# Designing a nanobody against ribosomal protein uS17c

How can a flexible loop settle on a surface that mixes oily side chains with positive charges? Nonpolar groups need a close fit that excludes water, while charged groups need partners if they give that water up. This is the problem posed by the target, small ribosomal subunit protein uS17c from Zoopagomycota, whose sequence here may cover only one domain.

Target: MRQNFIGMVVGTAMRKTVKVRVPRHIPHPVVKKIITLHKNYLVHDEKSKCELGDVVRIEACRPLSKRKSFTVAEIIKPARKWVDPETGEVHK

Starting nanobody: QVQLQESGGGLVQAGGSLRLSCAASERIDSLALMGWFRQGPGKEREFAAAINLSSGSTYYADSVKGRFTISRDNDKNTVYLQMNSLKPDDTAVYYCAADKLDLEGFLHPPNIYDYWGQGTQVTVSS

Backbone model:
Amino acid sequence: MRQNFIGMVVGTAMRKTVKVRVPRHIPHPVVKKIITLHKNYLVHDEKSKCELGDVVRIEACRPLSKRKSFTVAEIIKPARKWVDPETGEVHK
Amino acid sequence: QVQLQESGGGLVQAGGSLRLSCAASERIDSLALMGWFRQGPGKEREFAAAINLSSGSTYYADSVKGRFTISRDNDKNTVYLQMNSLKPDDTAVYYCAADKLDLEGFLHPPNIYDYWGQGTQVTVSS
């Protein structure tokens, strides 16, 4: 299987492409504490379904351009869905 | 399935202190994020504080920085919110929230948290 990451959509300005920011937690080699590094990925969104703030799973795919290749595999947490479980209403 | 239960709310005069507790039904070391949101009368639920349970890093909304402190006790599966120098504007229902994904840097949106408590009322009188 291909490499997977979970991150948040932080850019949607490009056609069929979203920018996804993925947090990475790495022990600092000198300081004995965990640090967080973030890496941005350009991710293919074939159906243009992602919105800013969506938490998505991205999956490696064949390079679609030089800048690299991940595709949106799943929207895990839609930014606009705080959903009332009784009615299905979306809360803001 | 993680269940969260808040306690420690109540009525307090301005300048006073309260400590909220959030007990989890699972060990909190199996969670990545825990935090507190609050919803004042007629307002949307807003972020107050969070802790990354892997790194121990803490995060606060600007409106509560320096006054609120989030901490944890792994043995009791509990996260605490110590609220000092309370103001009437802090009056709200305080909700505990948690998630299993480590999305550090994205702690403010409520949608990143899958698990929520029922809330505890904090009322700060003048």
């Amino acid at each position: 299987m291909r490499q997977n990451f979970i991150g948040m959509v932080v850019g949607t300005a490009m056609r069929k492409t979203v920018k996804v920011r993925v947090p990475r937690h790495i022990p600092h080699p000198v300081v004995k504490k965990i640090i967080t590094l973030h890496k941005n990925y350009l991710v293919h969104d074939e159906k243009s379904k992602c919105e800013l703030g969506d938490v998505v799973r991205i999956e490696a795919c064949r390079p679609l351009s030089k800048r690299k290749s991940f595709t949106v595999a799943e929207i895990i947490k839609p930014a606009r869905k705080w959903v009332d479980p009784e009615t299905g209403e979306v809360h803001k | 399935q993680v269940q969260l239960q808040e306690s420690g709310g109540g009525l307090v005069q301005a300048g006073g202190s309260l400590r909220l507790s959030c007990a989890a039904s699972e060990r909190i070391d199996s969670l990545a994020l825990m935090g507190w949101f609050r919803q004042g009368p007629g307002k949307e639920r807003e972020f107050a504080a969070a802790i990354n349970l892997s790194s121990g890093s803490t995060y606060y909304a600007d409106s509560v920085k320096g006054r609120f402190t989030i901490s944890r006790d792994n043995d009791k599966n509990t996260v605490y919110l110590q609220m000092n120098s309370l103001k009437p504007d802090d009056t709200a229902v305080y909700y505990c929230a948690a998630d299993k994904l480590d999305l550090e840097g994205f702690l403010h949106p409520p949608n990143i948290y899958d698990y929520w408590g029922q809330g505890t009322q904090v009322t700060v009188s003048s």

Every structure and every change in binding described here comes from calculation rather than experiment. Residues are numbered sequentially along each chain, without an antibody numbering scheme. Each candidate makes one mutation in the incumbent, the best design so far. The first incumbent is the starting nanobody, which cannot be placed reliably on the target.

## The later part of CDR3

What does Pro110Gly do in the binder's third antigen-binding loop, CDR3?

Prediction: The candidate binds more weakly and is set aside. Neither version has a dependable position on the target, so contacts cannot explain this. Glycine generally loosens a backbone that proline restrains.

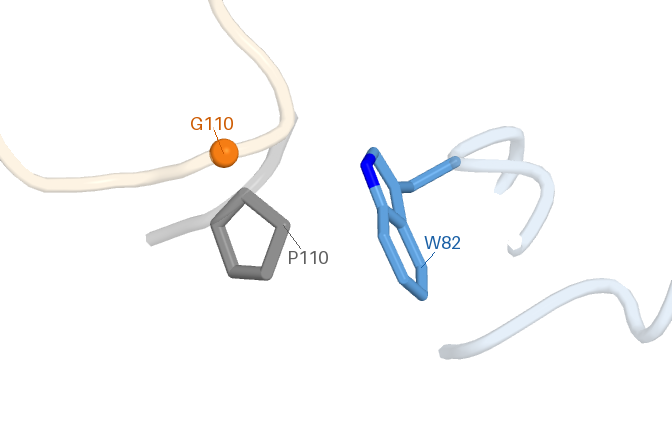
Pro110Gly with target Trp82, in a scheme that shows the old side chain in gray, the new one in orange and target residues in blue. Here and below, any dashes link polar atoms that lie close in one sampled model; the text follows the consensus of the predictions, so the two can differ.

How does Asn111Asp, at the next position, compare?

Prediction: It too binds more weakly than the incumbent. An amide becomes a negative carboxylate, which might seem suited to a basic target, but no reliable complex emerges to show it a partner.

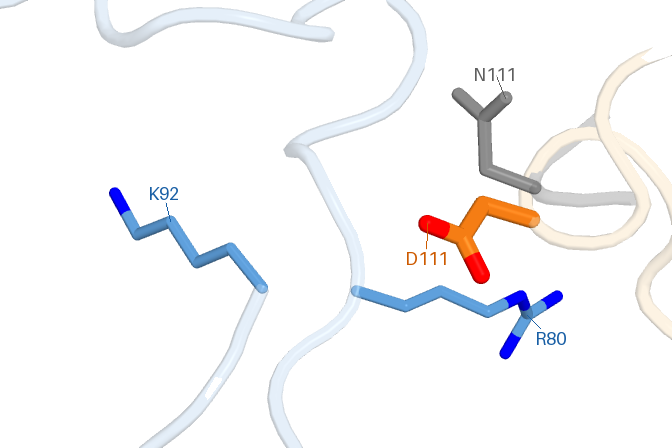
Asn111Asp with target Arg80 and Lys92.

What follows from Phe106Ser, also in CDR3?

Prediction: Binding weakens. A large nonpolar ring gives way to a small polar group. With the placement uncertain both before and after, no particular contact can be blamed.

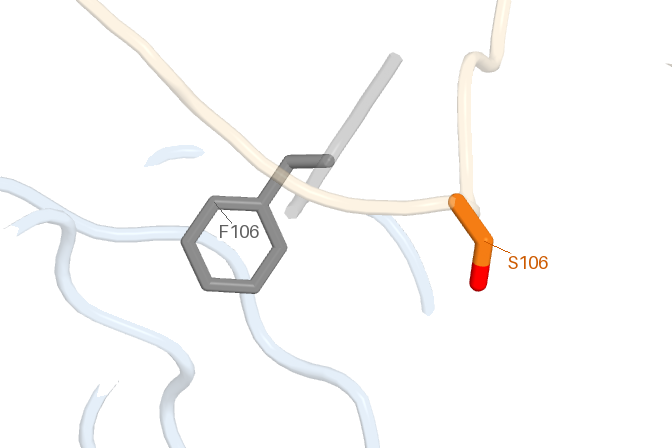
Phe106Ser, with no target residue near enough to draw.

What is the effect of Ile112Val?

Prediction: This candidate binds more tightly and becomes the incumbent. A well-defined complex now appears, with the backbone of binder Val112 hydrogen-bonded to target Lys77. Isoleucine has the same backbone, so that bond alone does not explain the gain. Perhaps being one carbon smaller lets the loop settle.

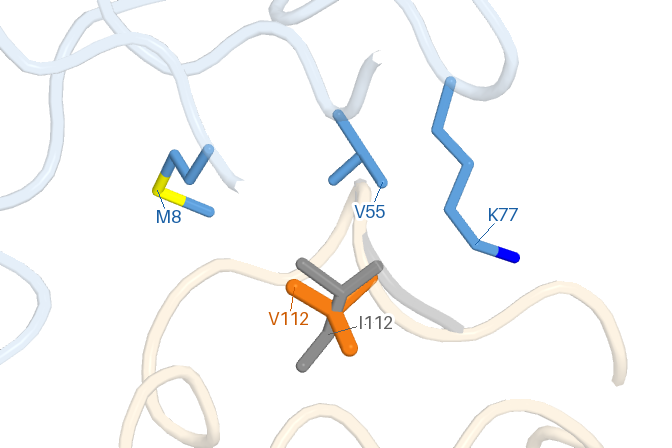
Ile112Val with target Met8, Val55 and Lys77.

## CDR3 opposite the target's strands

With Val112 in place, what does Leu101Phe do?

Prediction: The candidate binds more weakly. In the incumbent, binder Leu101 rests against target Ile6, one aliphatic side chain on another. With phenylalanine the complex becomes uncertain, possibly because the larger, rigid ring fits poorly.

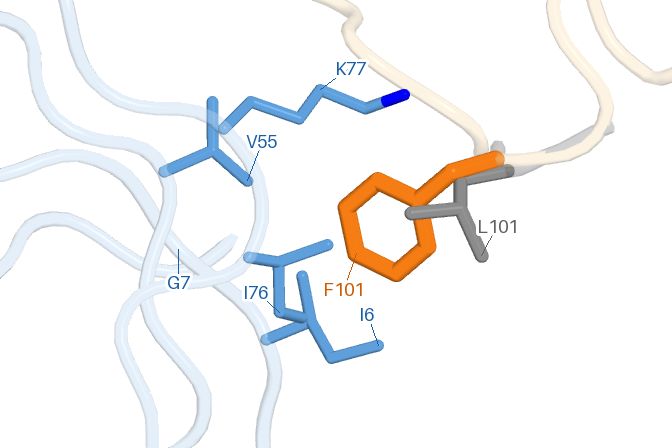
Leu101Phe with target Ile6, Gly7, Val55, Ile76 and Lys77.

How does Phe106Ile fare?

Prediction: Weaker binding results. The binder's Phe106 lies against target Met8, Arg21, Pro23 and His38, whereas the isoleucine version has no clear placement. Both residues are hydrophobic, which suggests that the ring's broad, flat shape matters too.

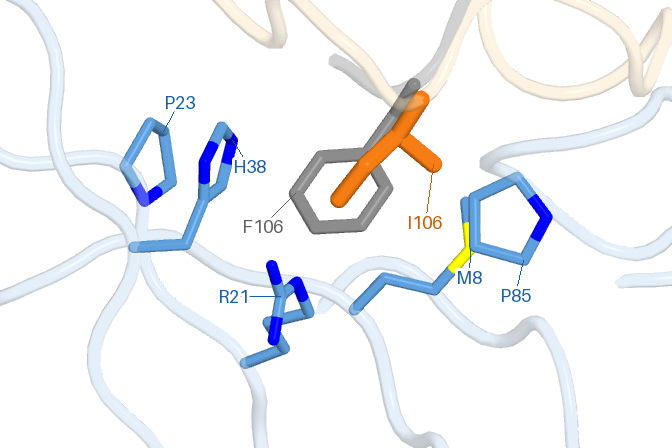
Phe106Ile with target Met8, Arg21, Pro23, His38 and Pro85.

What about Leu101Val?

Prediction: It binds more weakly as well, and the model no longer settles on an arrangement. Valine may be too short to reach target Ile6 as leucine does. Since larger and smaller replacements both lose, this arrangement seems to favor leucine's dimensions.

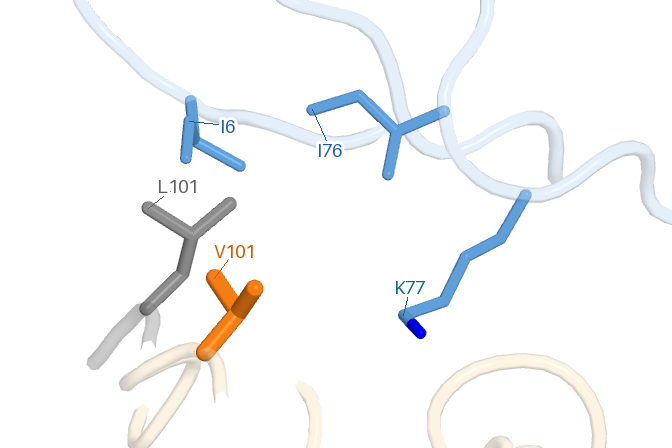
Leu101Val with target Ile6, Ile76 and Lys77.

What happens with Asp102His?

Prediction: The incumbent binds more tightly than this candidate. Binder Asp102 touches target His25 and hydrogen-bonds to it, while the histidine version cannot be positioned with confidence. A compact carboxylate is plausibly a better partner for His25 than a second imidazole ring.

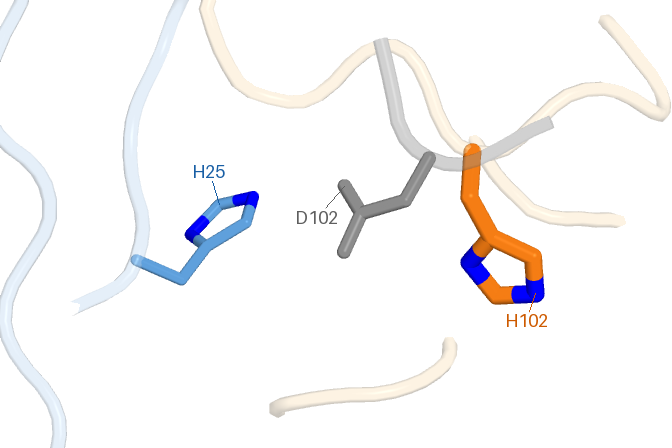
Asp102His with target His25.

What does the charge reversal Asp99Lys bring?

Prediction: It brings weaker binding. Binder Asp99 forms a salt bridge with target Lys77, and the candidate has no dependable geometry. The likely reason is that an attracting pair is replaced by two positive charges.

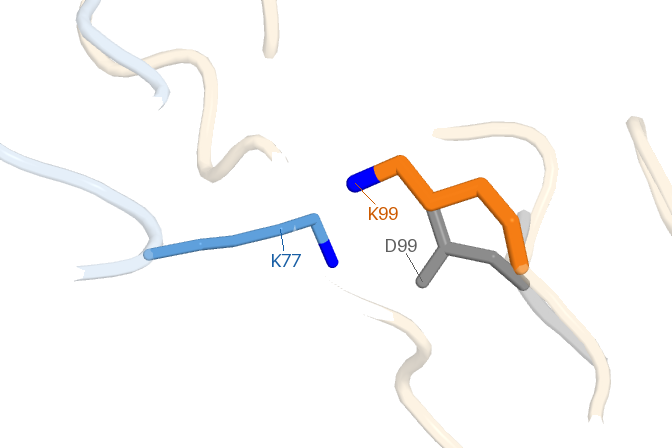
Asp99Lys with target Lys77.

How does Phe106Tyr compare with the incumbent?

Prediction: The tyrosine version binds more weakly. It keeps the ring, yet the packing on target Met8, Arg21, Pro23 and His38 gives way to an uncertain complex. The added hydroxyl may lack room or a hydrogen-bonding partner.

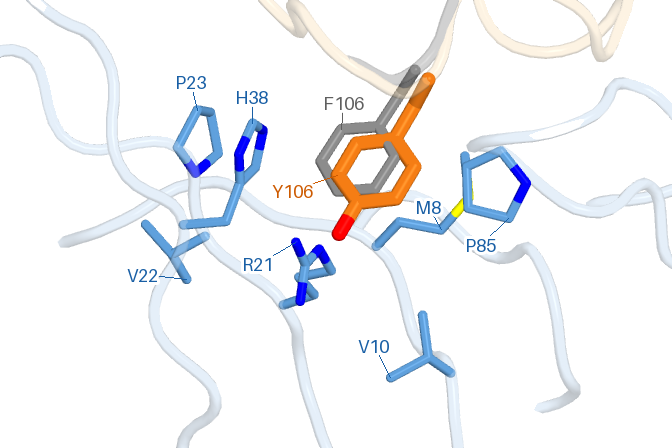
Phe106Tyr with target Met8, Val10, Arg21, Val22, Pro23, His38 and Pro85.

And Phe106Trp?

Prediction: Binding is again weaker, with no reliable placement. Tryptophan offers more aromatic surface, but its double ring may be too bulky for the patch phenylalanine occupies. Being aromatic is apparently not enough.

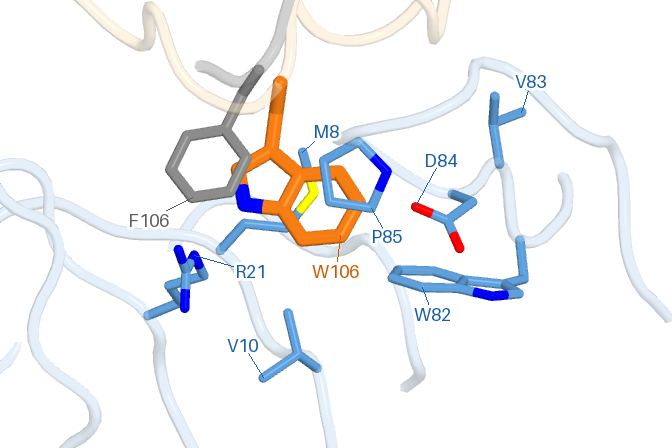
Phe106Trp with target Met8, Val10, Arg21, Trp82, Val83, Asp84 and Pro85.

## The middle of CDR3

What is the consequence of Gly105Asp?

Prediction: The candidate binds far more tightly and takes over as incumbent. Binder Gly105 only grazes target His38, whereas Asp105 sits against target Pro23 and hydrogen-bonds to His25.

The binder also shifts. Its Asp102 gives up the bond to His25, and its Leu101 leaves target Ile6. Binder Leu103 moves from target Val55 to Ile6 and Lys77, and binder Phe106 reaches Ile6 too. The new aspartate therefore seems to take over as the partner of His25 while the hydrophobic packing is rearranged, so the gain probably reflects more than one bond.

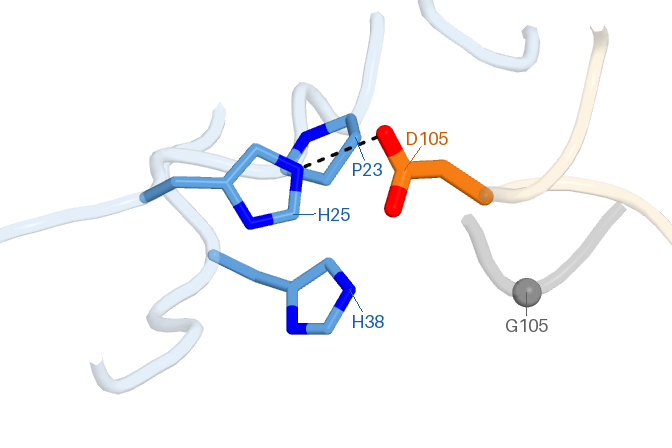
Gly105Asp with target Pro23, His25 and His38.

With Val112 and Asp105 retained, what does Pro109Met do?

Prediction: Binding tightens, making this the new incumbent. Proline only brushes target Met8, but methionine nestles against both Met8 and Val55, and the binder shifts again. A long, flexible nonpolar side chain probably covers hydrophobic surface that proline's short ring cannot reach.

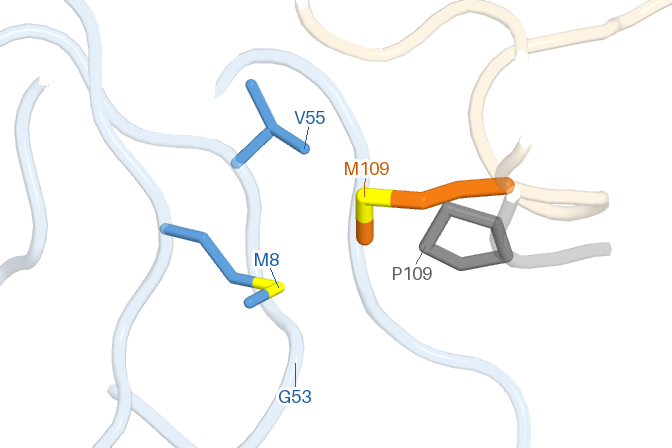
Pro109Met with target Met8, Gly53 and Val55.

How does Phe106Glu fare in this setting?

Prediction: It binds far more weakly. The binder's Phe106 now covers target Ile6, Gly7, Pro23 and Val55, and with glutamate the complex loses its definition. This nonpolar patch offers a carboxylate little in return for shedding water, which probably accounts for the large loss.

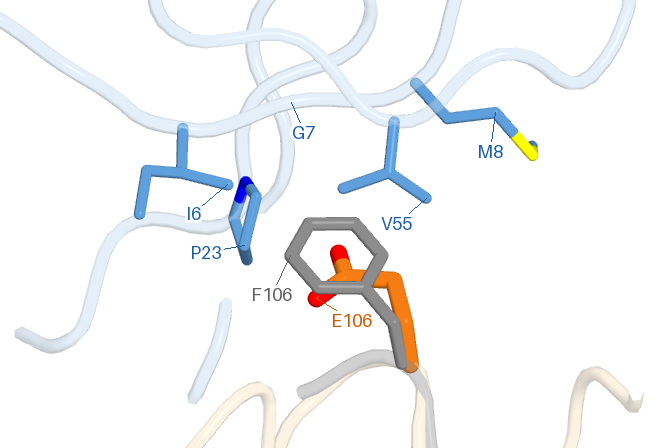
Phe106Glu with target Ile6, Gly7, Met8, Pro23 and Val55.

## Elsewhere in CDR3 and in CDR1

What does Pro110Gly do when made in the current incumbent?

Prediction: Binding is about the same, and proline stays. Neither residue keeps a steady contact with the target. The same mutation is unfavorable in the starting nanobody, so its effect appears to depend on the rest of the loop.

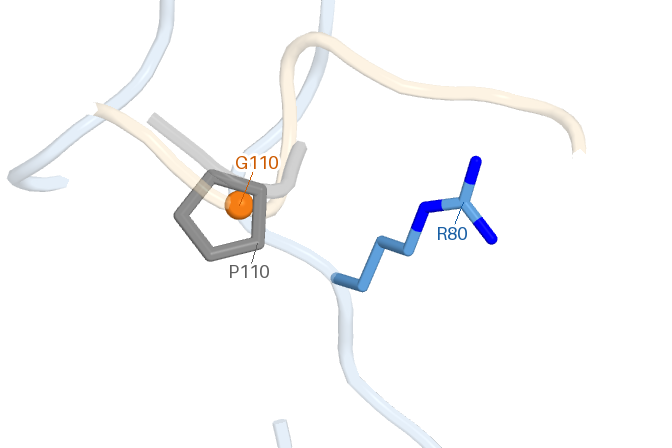
Pro110Gly with target Arg80.

What comes of Lys100Arg?

Prediction: There is no appreciable change, so the incumbent stands. Both side chains are long and positive, and neither engages the target consistently, although the neighboring binder Asp99 does.

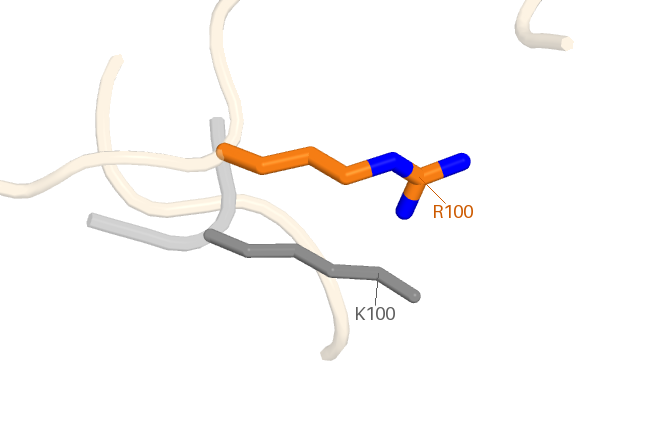
Lys100Arg, with no target residue within drawing range.

What is the result of Asp29Ser, in CDR1?

Prediction: The candidate binds about as tightly as the incumbent and is not adopted. Neither aspartate nor serine makes a lasting target contact, which probably explains why removing this negative charge matters so little.

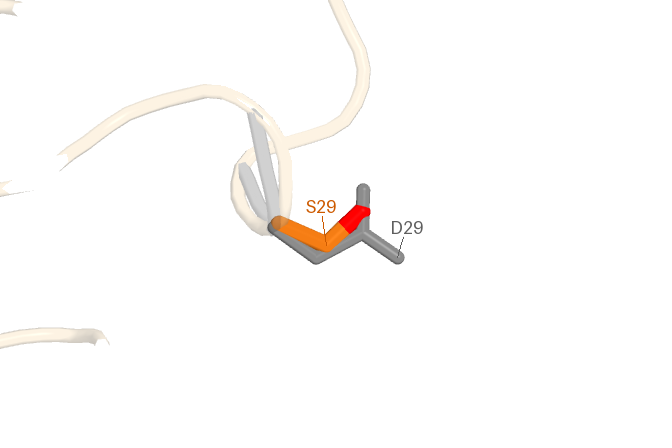
Asp29Ser, with no target residue close enough to show.

## The whole interface

The best design carries Gly105Asp, Pro109Met and Ile112Val. It is predicted to bind far more tightly than the starting nanobody, through a confidently modelled interface built on CDR3.

Best design: QVQLQESGGGLVQAGGSLRLSCAASERIDSLALMGWFRQGPGKEREFAAAINLSSGSTYYADSVKGRFTISRDNDKNTVYLQMNSLKPDDTAVYYCAADKLDLEDFLHMPNVYDYWGQGTQVTVSS

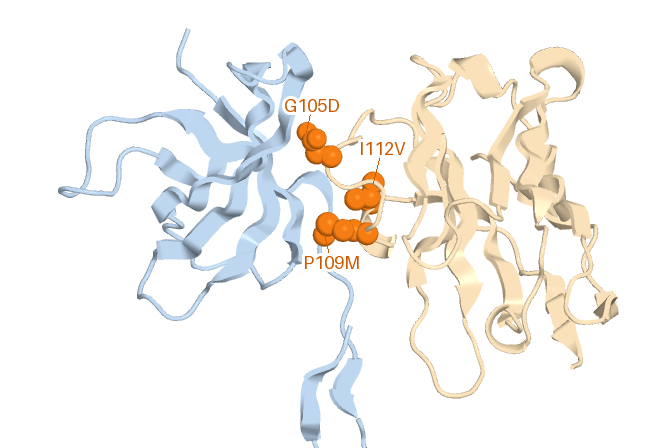
The complete complex, with the target in pale blue, the binder in pale orange and the side chains that differ from the start as orange spheres.

The predictions favor nonpolar cover for the target's strand residues Ile6, Gly7, Met8, Pro23 and Val55. Binder Leu103, Phe106 and Met109 supply it. Position 106 appears especially selective, since phenylalanine outperforms every replacement tried, whether smaller, larger, polar or charged. Position 109 favors methionine's reach over proline's compact ring.

Around that patch, the predictions favor well-placed polar partners. Binder Asp105 pairs with target His25. Target Lys77 forms salt bridges with binder Asp99 and Asp114 and a hydrogen bond with the backbone at 112, where valine is preferred to isoleucine. Binder Asn111 hydrogen-bonds to the backbone of target Gly53 and Lys77 and lies against Ala79. The roles of Leu103 and Asp114 rest on modelled contacts alone, as neither is mutated.

The predictions argue against a positive charge at 99 facing Lys77, against giving up phenylalanine at 106, and against adding negative charge indiscriminately. On this basic target, a carboxylate is favored where it meets a specific partner and disfavored over the nonpolar patch.